Our target is a bacterial mobilization protein: MLSKEEWQALEEERKQKDKDKHVKTDKNRKRRATIVFRTTEKDREIIFSKIALSGLNRQDYMTDAILNAPIKVVATRNVIDQCKTELQNILAELRRINRYEDMAEKDKYALEMICKIIEAALEK

And here is the 90-residue minibinder we start from: MIKILMELFEEVIEIFIIILRFMKKSKMSKEVKEALVKILLRLSNLGEKVLDEIEEEAGDEDAEIVEELRKEFDEVKKDLEEIEEEIEKE

Predicted complex (target, then binder):
Amino acid sequence: MLSKEEWQALEEERKQKDKDKHVKTDKNRKRRATIVFRTTEKDREIIFSKIALSGLNRQDYMTDAILNAPIKVVATRNVIDQCKTELQNILAELRRINRYEDMAEKDKYALEMICKIIEAALEK
Amino acid sequence: MIKILMELFEEVIEIFIIILRFMKKSKMSKEVKEALVKILLRLSNLGEKVLDEIEEEAGDEDAEIVEELRKEFDEVKKDLEEIEEEIEKE
Repeated sequence: MLSKEEWQALEEERKQKDKDKHVKTDKNRKRRATIVFRTTEKDREIIFSKIALSGLNRQDYMTDAILNAPIKVVATRNVIDQCKTELQNILAELRRINRYEDMAEKDKYALEMICKIIEAALEK
Repeated sequence: MIKILMELFEEVIEIFIIILRFMKKSKMSKEVKEALVKILLRLSNLGEKVLDEIEEEAGDEDAEIVEELRKEFDEVKKDLEEIEEEIEKE
């Protein structure tokens, strides 16, 4: 039977290996951005429990869940007005270019997201 | 709010027309054409939802303008149907 100290040492070694693995992955990973937010202790426990049950690492679980989450709009008029402004920017760029191939990938993505946001804002 | 919705509608329609022009002017692979049709379908669905909201909020003083917007949107839907038929033949 392992002593309390031996159990603590094994747990610290495991944590260090996970830490080293994470640092190495950060240097070579395609995901360079970091998102940070605050939540309640209760919600944090629920989130980590769901991650543990999923079998996915935290990054994969949370990224997939957020990307697939429905868009929720609470300040409809302000959101629609802001989306109108962003569409004006996209429209100006479309008038400037002569070929579809000249449209930047960021602008293609922005157009799709703006459409989804407006659709969400108009839904009741 | 109706003014904002009308301006949004016209922006959506203008973006639709420009993308449609790109499809007609350029040679492009079937895969690129299908991706553009998906964008046009999304713009058409959005335009319809915006127009439906305009029609709900419109009063009698806006009736002529709303009728003109509906006619413009009907042309958009016709153009989209023709493109879908052309792609199915390929």

The site is mostly helical. It offers a hydrophobic surface that includes the target's Leu87, Leu91, Leu94, Leu111, Cys115 and Ile118, with charged residues along the edges and Tyr100 at one end. The binder lays two helices against it. Helix 1 reaches from the target's Arg77 to Tyr100, and helix 2 from Tyr100 toward Leu122. Every binder residue I name is numbered below 60, and every target residue above 70.

All the structures and outcomes here are computed predictions, with no laboratory measurement behind them. We compare each variant with the current lead, initially the starting design.

Let's begin with E53R. Glu53, on binder helix 2, only grazes the target's Leu122. It would seem that this mutation leaves predicted affinity about where it was, so we keep the lead. The arginine packs against Leu122 and hydrogen-bonds to its backbone, while binder Leu8 loses contact with Lys84. An extra hydrogen bond at the edge may be worth little, since water competes for it.

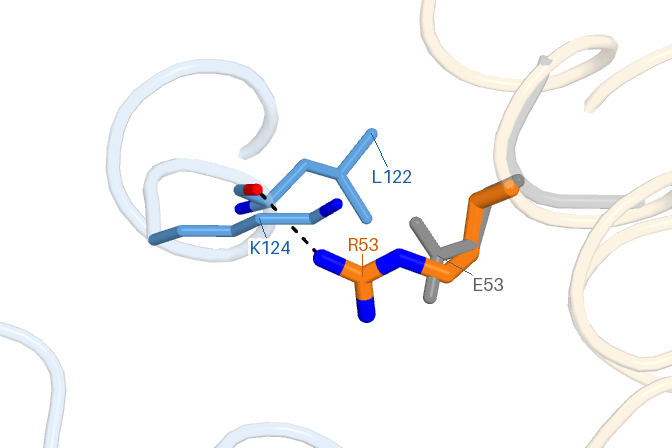
E53R beside target Leu122 and Lys124, with the old side chain gray, the new one orange and target residues blue. In every panel, a dashed line is a polar contact in that particular model; the text goes by what most predictions agree on, which may be fewer bonds.

Now take I4Y+I15A, both on helix 1. Ile4 rests on the target's Arg77, and Ile15 sits among Leu87, Leu91, Leu94 and Leu111. Relative to the current lead, the pair makes the predicted interaction weaker. The binder adopts a different pose, with Tyr4 touching Ile80 and Lys124 and hydrogen-bonding to Lys84 and the Lys124 backbone. Ala15 merely brushes Ile118. I suspect the loss of isoleucine from that leucine cluster, but we cannot separate the mutations.

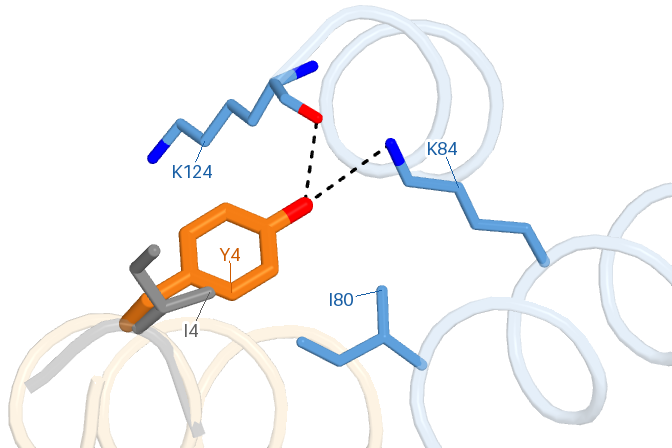
I4Y with target Ile80, Lys84 and Lys124, the old binder overlaid on the new pose.

Next comes L8D+L36W. Leu8, on helix 1, lies against the target's Lys84 and Ile118, while Leu36, on helix 2, meets Tyr100. In this model, the binder appears far worse at binding the target. No reliable pose emerges, so we have no new contacts to read. Burying aspartate near Ile118 could be costly, and tryptophan could crowd Tyr100.

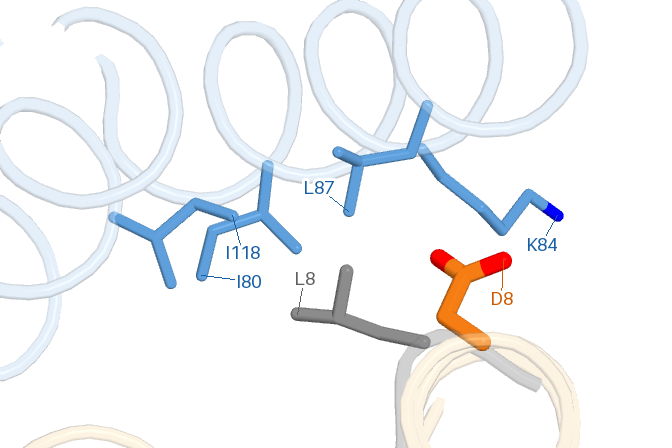
L8D placed on the earlier pose, near target Ile80, Lys84, Leu87 and Ile118.

Consider V12D+L46R. Val12, on helix 1, hardly reaches the target's Leu87, and Leu46, on helix 2, contacts Cys115 and Ile118. These mutations seem to leave predicted affinity much lower. The binder has no well-defined position on the target. Both mutations put a charge beside hydrophobic residues, where shedding water would probably be expensive.

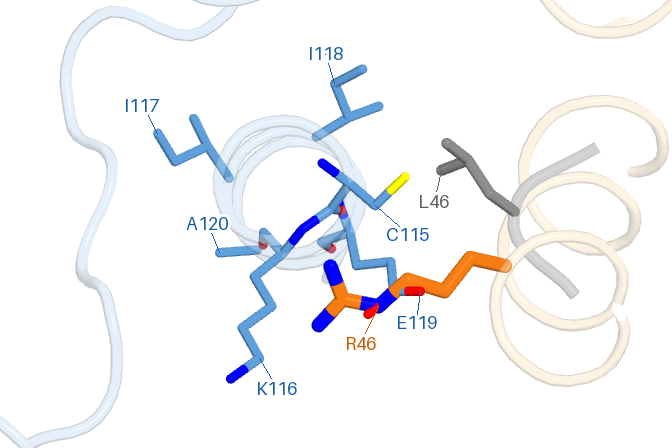
L46R placed on the earlier pose, facing target residues Cys115 through Ala120.

What about L8I+L43F? Leu8 touches the target's Lys84 and Ile118, and Leu43, on helix 2, skims Leu111 and Cys115. Against the current lead, the modelled interaction is far weaker, with no dependable pose. Both side chains remain hydrophobic, so shape may be the issue: isoleucine branches closer to the backbone than leucine, and phenylalanine needs more room.

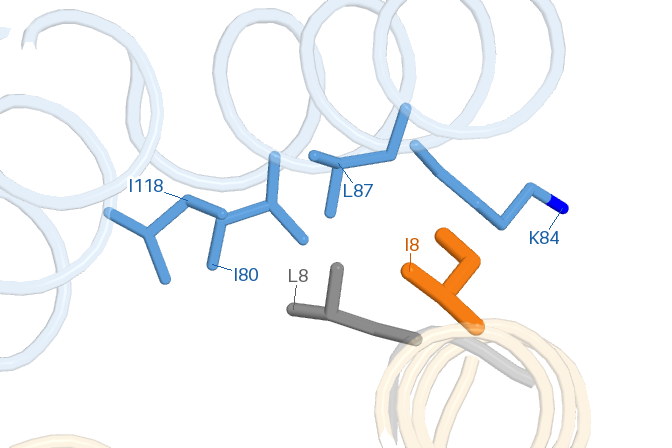
L8I placed on the earlier pose, among target Ile80, Lys84, Leu87 and Ile118.

Here is L36F, which replaces the binder leucine that leans on the target's Tyr100. The model makes this variant much worse at binding. Phe36 still touches Tyr100, so the contacts don't explain the drop. Perhaps a ring fits badly here, which would also agree with the earlier variant containing tryptophan.

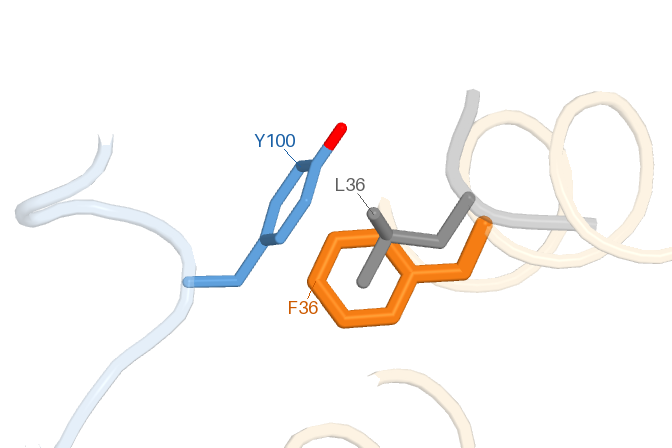
L36F next to target Tyr100.

We turn to L46A, at the helix 2 leucine facing the target's Cys115 and Ile118. This mutation appears to leave predicted affinity higher, and the variant becomes the current lead. Alanine keeps both contacts. Elsewhere, binder Leu8 gains contact with Cys83, Glu11 with Leu87, and Leu43 with Cys115. My inference is that a smaller nonpolar side chain lets both helices settle closer to the target.

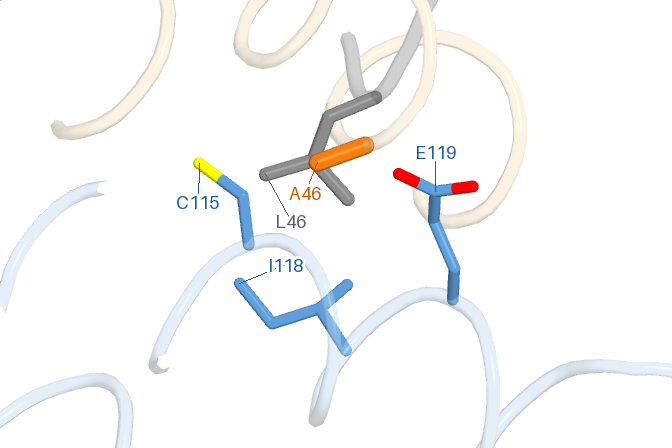
L46A with target Cys115, Ile118 and Glu119.

With Ala46 in place, we try R42M+K49R on helix 2. Arg42 lies across the target's Cys115 and Lys116, close to that lysine's like charge, and forms a salt bridge with Glu119. Lys49 touches Glu119 and Leu122 and pairs with Glu123. Compared with the lead, the predicted interaction is neither stronger nor weaker, and we move on without them. Met42 packs against Glu112, Cys115 and Lys116, and Arg49 still meets Glu119 and Leu122. Both salt bridges disappear, perhaps offset by the packing and by relief of the repulsion.

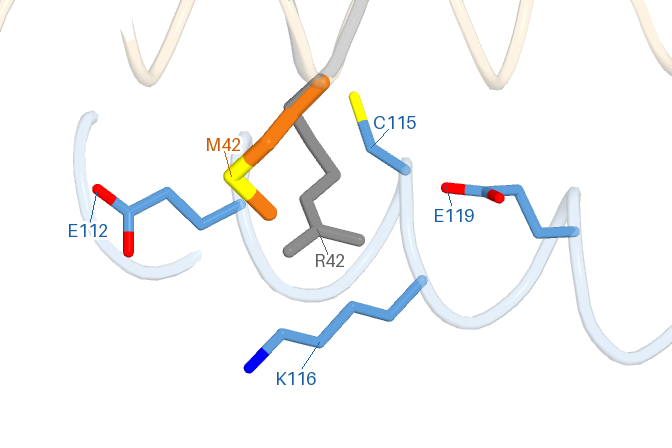
R42M with target Glu112, Cys115, Lys116 and Glu119.

Back on helix 1, we have I4A+L8F. Ile4 contacts the target's Arg77, and Leu8 now sits against Cys83, Lys84 and Ile118. In this model, the pair leaves the binder far worse at binding, with no trustworthy pose. Alanine may give up useful packing, or phenylalanine may overfill its space. Every variant so far that replaces Leu8 has fared very poorly, although each also carries another mutation.

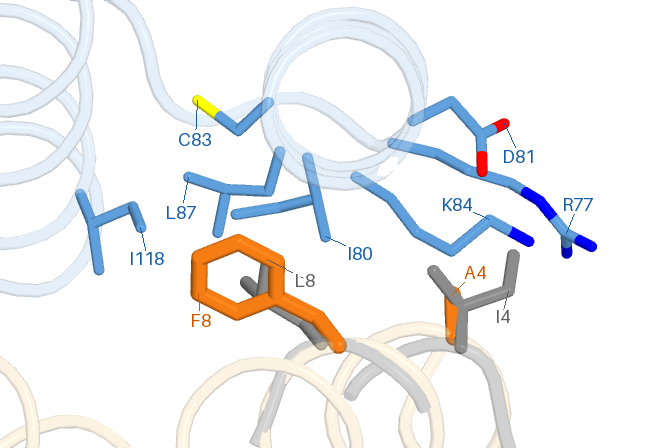
I4A+L8F placed on the earlier pose, near target Arg77, Ile80, Cys83, Lys84 and Ile118.

Now for I39Y. Ile39, on helix 2, makes only glancing contact with the target's Tyr100 and Leu111. It would seem that tyrosine leaves predicted affinity much lower. The pose shifts and Tyr39 lands on Ile90. Binder Phe22 picks up Leu94, but Leu8 loses Cys83, Glu11 loses Leu87, and Glu53 loses Leu122. The ring probably cannot fit in the original arrangement, so light contact need not mean spare room.

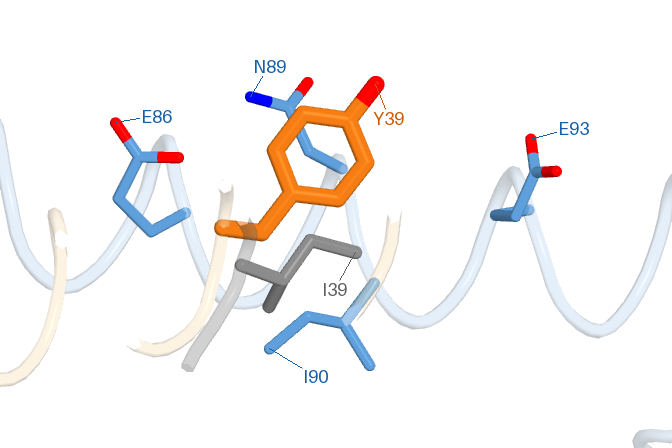
I39Y with target Glu86, Asn89, Ile90 and Glu93, the old binder overlaid on the new pose.

Let's look at F22V. Phe22, on helix 1, covers the target's Ile97, Asn98 and Arg99 in a loop, along with Tyr100. Relative to the current lead, the computed interaction is much weaker. Valine retains only Tyr100, and binder Leu8, Glu11 and Ile18 lose their packing on Cys83, Lys84 and Leu94, respectively. Valine is probably too short to reach the loop, and losing that support may loosen the whole helix.

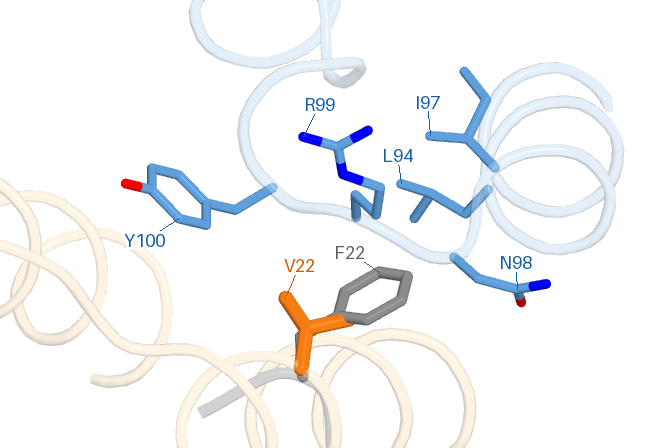
F22V with target Leu94, Ile97, Asn98, Arg99 and Tyr100.

On helix 2, take R42L+A46S. Arg42 spans the target's Cys115 and Lys116 and pairs with Glu119, while Ala46 nestles against Cys115 and Ile118. The model suggests a binder far worse at binding, and cannot place it with confidence. Leucine lacks arginine's reach and charge, and serine brings a hydroxyl into a nonpolar spot. Either could be responsible.

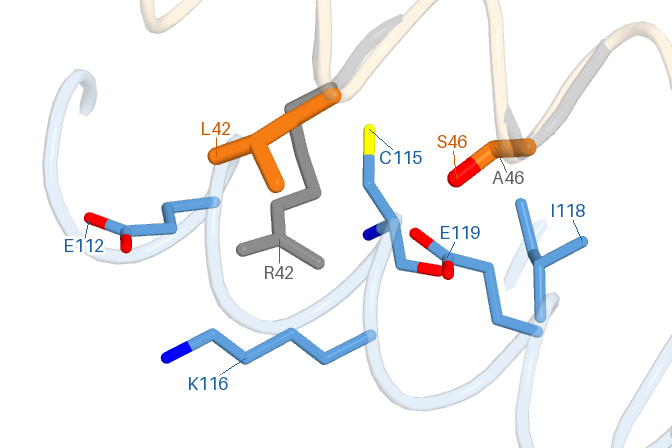
R42L+A46S placed on the earlier pose, with target Glu112, Cys115, Lys116, Ile118 and Glu119.

Then there is N45Y. Asn45, also on helix 2, scarcely touches the target's Glu119. This mutation seems to leave predicted affinity essentially unchanged, so the lead stands. Tyrosine does pack against Glu119, but a ring resting on a charged, probably exposed side chain may add little.

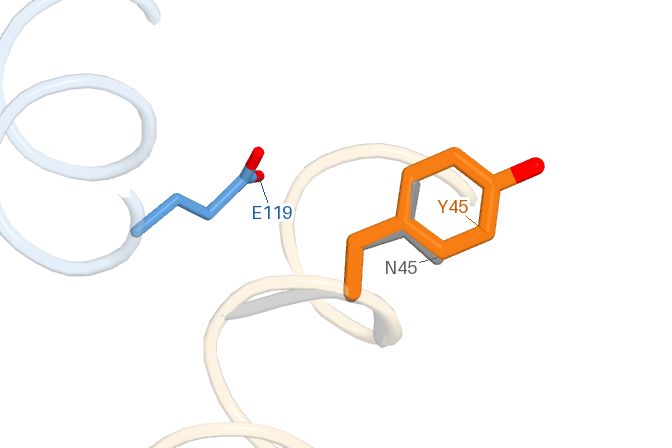
N45Y beside target Glu119.

Consider E11D+R42A. Glu11, on helix 1, packs against the target's Lys84, Leu87 and Gln88 and hydrogen-bonds to Gln88. Arg42 has its contacts with Cys115, Lys116 and Glu119. Against the current lead, the pair makes the predicted interaction far weaker. In a different pose, Asp11 forms a salt bridge with Lys124 and Ala42 has no lasting contact. Shortening both side chains may remove packing that holds the helices in place, though we cannot divide the blame.

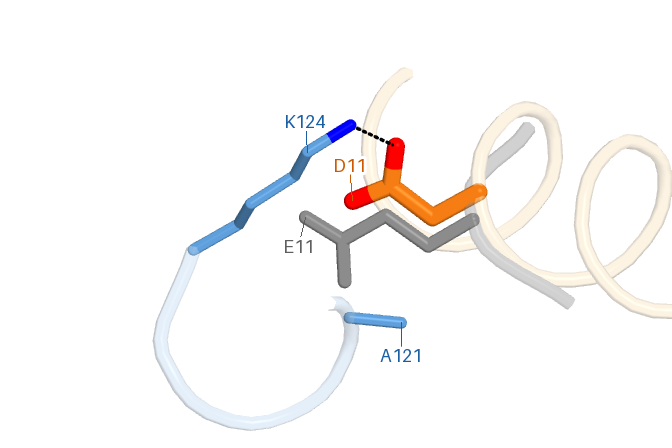
E11D with target Ala121 and Lys124, the old binder overlaid on the new pose.

With F22M, we return to the phenylalanine covering the target's Ile97 through Tyr100. In this model, the binder appears no better or worse at binding, and we keep Phe22. Methionine reaches Leu94, Ile97, Arg99 and Tyr100, while binder Ile19 takes over from Ile18 against Leu94. Set beside valine, this suggests that the position needs hydrophobic reach more than an aromatic ring.

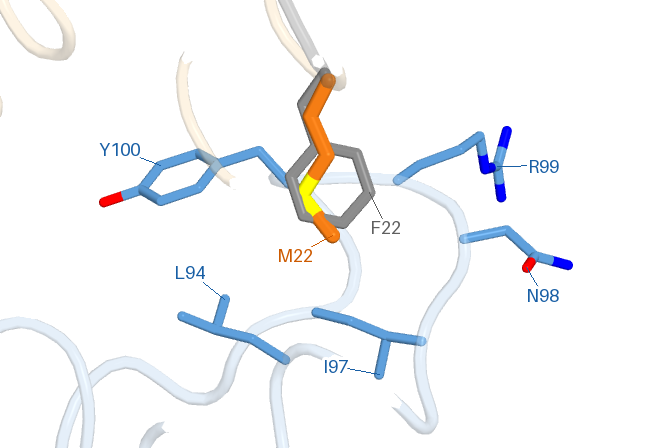
F22M with target Leu94, Ile97, Asn98, Arg99 and Tyr100.

Now take E11V+A35E. Glu11 lies against the target's Lys84, Leu87 and Gln88, with its hydrogen bond to Gln88. Ala35, on helix 2, has no consistent target contact. Together they seem to leave predicted affinity higher, giving us a new lead. Val11 packs on Leu87 and Gln88 without the hydrogen bond. Glu35 packs against Tyr100, hydrogen-bonds to it and forms a salt bridge with Lys108, and binder Val32 also gains contact with Tyr100. Valine may suit the leucine neighbor while glutamate secures the Tyr100 end, but neither is tested alone.

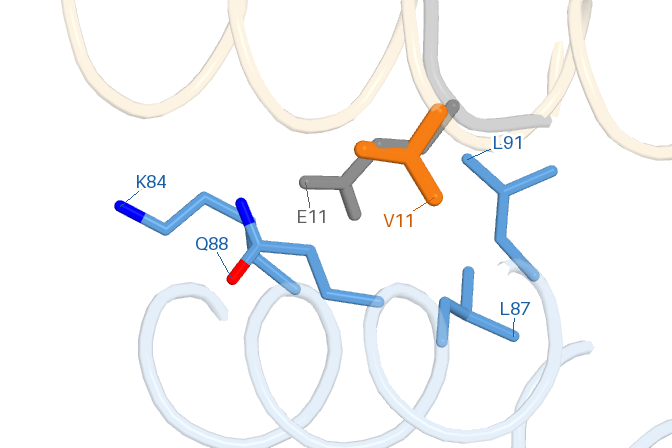
E11V with target Lys84, Leu87, Gln88 and Leu91.

That gives us our best design, carrying E11V+A35E+L46A. It is predicted to bind far better than the start, with a confidently modelled interface.

Here is its sequence: MIKILMELFEVVIEIFIIILRFMKKSKMSKEVKEELVKILLRLSNAGEKVLDEIEEEAGDEDAEIVEELRKEFDEVKKDLEEIEEEIEKE

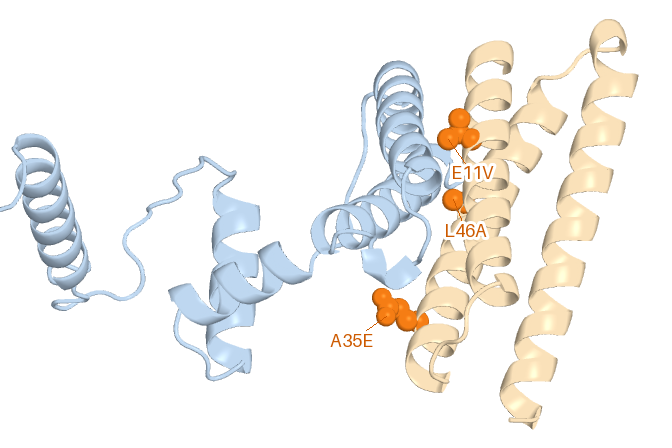
The final complex, with the target pale blue, the binder pale orange and side chains that differ from the start as orange spheres.

So what does this target want? The predictions favor a closely fitted hydrophobic center, with binder Leu8 against Ile118 and Ile15 among the target's leucines, although our evidence for both comes from paired mutations. They favor a long hydrophobic side chain at binder position 22, phenylalanine or methionine, to reach the loop before Tyr100. They also favor leucine at 36 and isoleucine at 39 beside that tyrosine, and a small alanine at 46 against Cys115 and Ile118.

Around that center, the model prefers Val11 and Glu35 as a pair, with the glutamate engaging the target's Tyr100 and Lys108. Binder position 42 seems to suit a long, flexible side chain, such as the arginine that finally pairs with Glu112 and Glu119. Extra edge contacts from binder positions 45 and 53 bring no clear predicted gain.

The predictions argue against the aromatic rings tried at 36 and 39 and against a short side chain at 22. More tentatively, they discourage charges in the hydrophobic center and shortening the side chain at 42.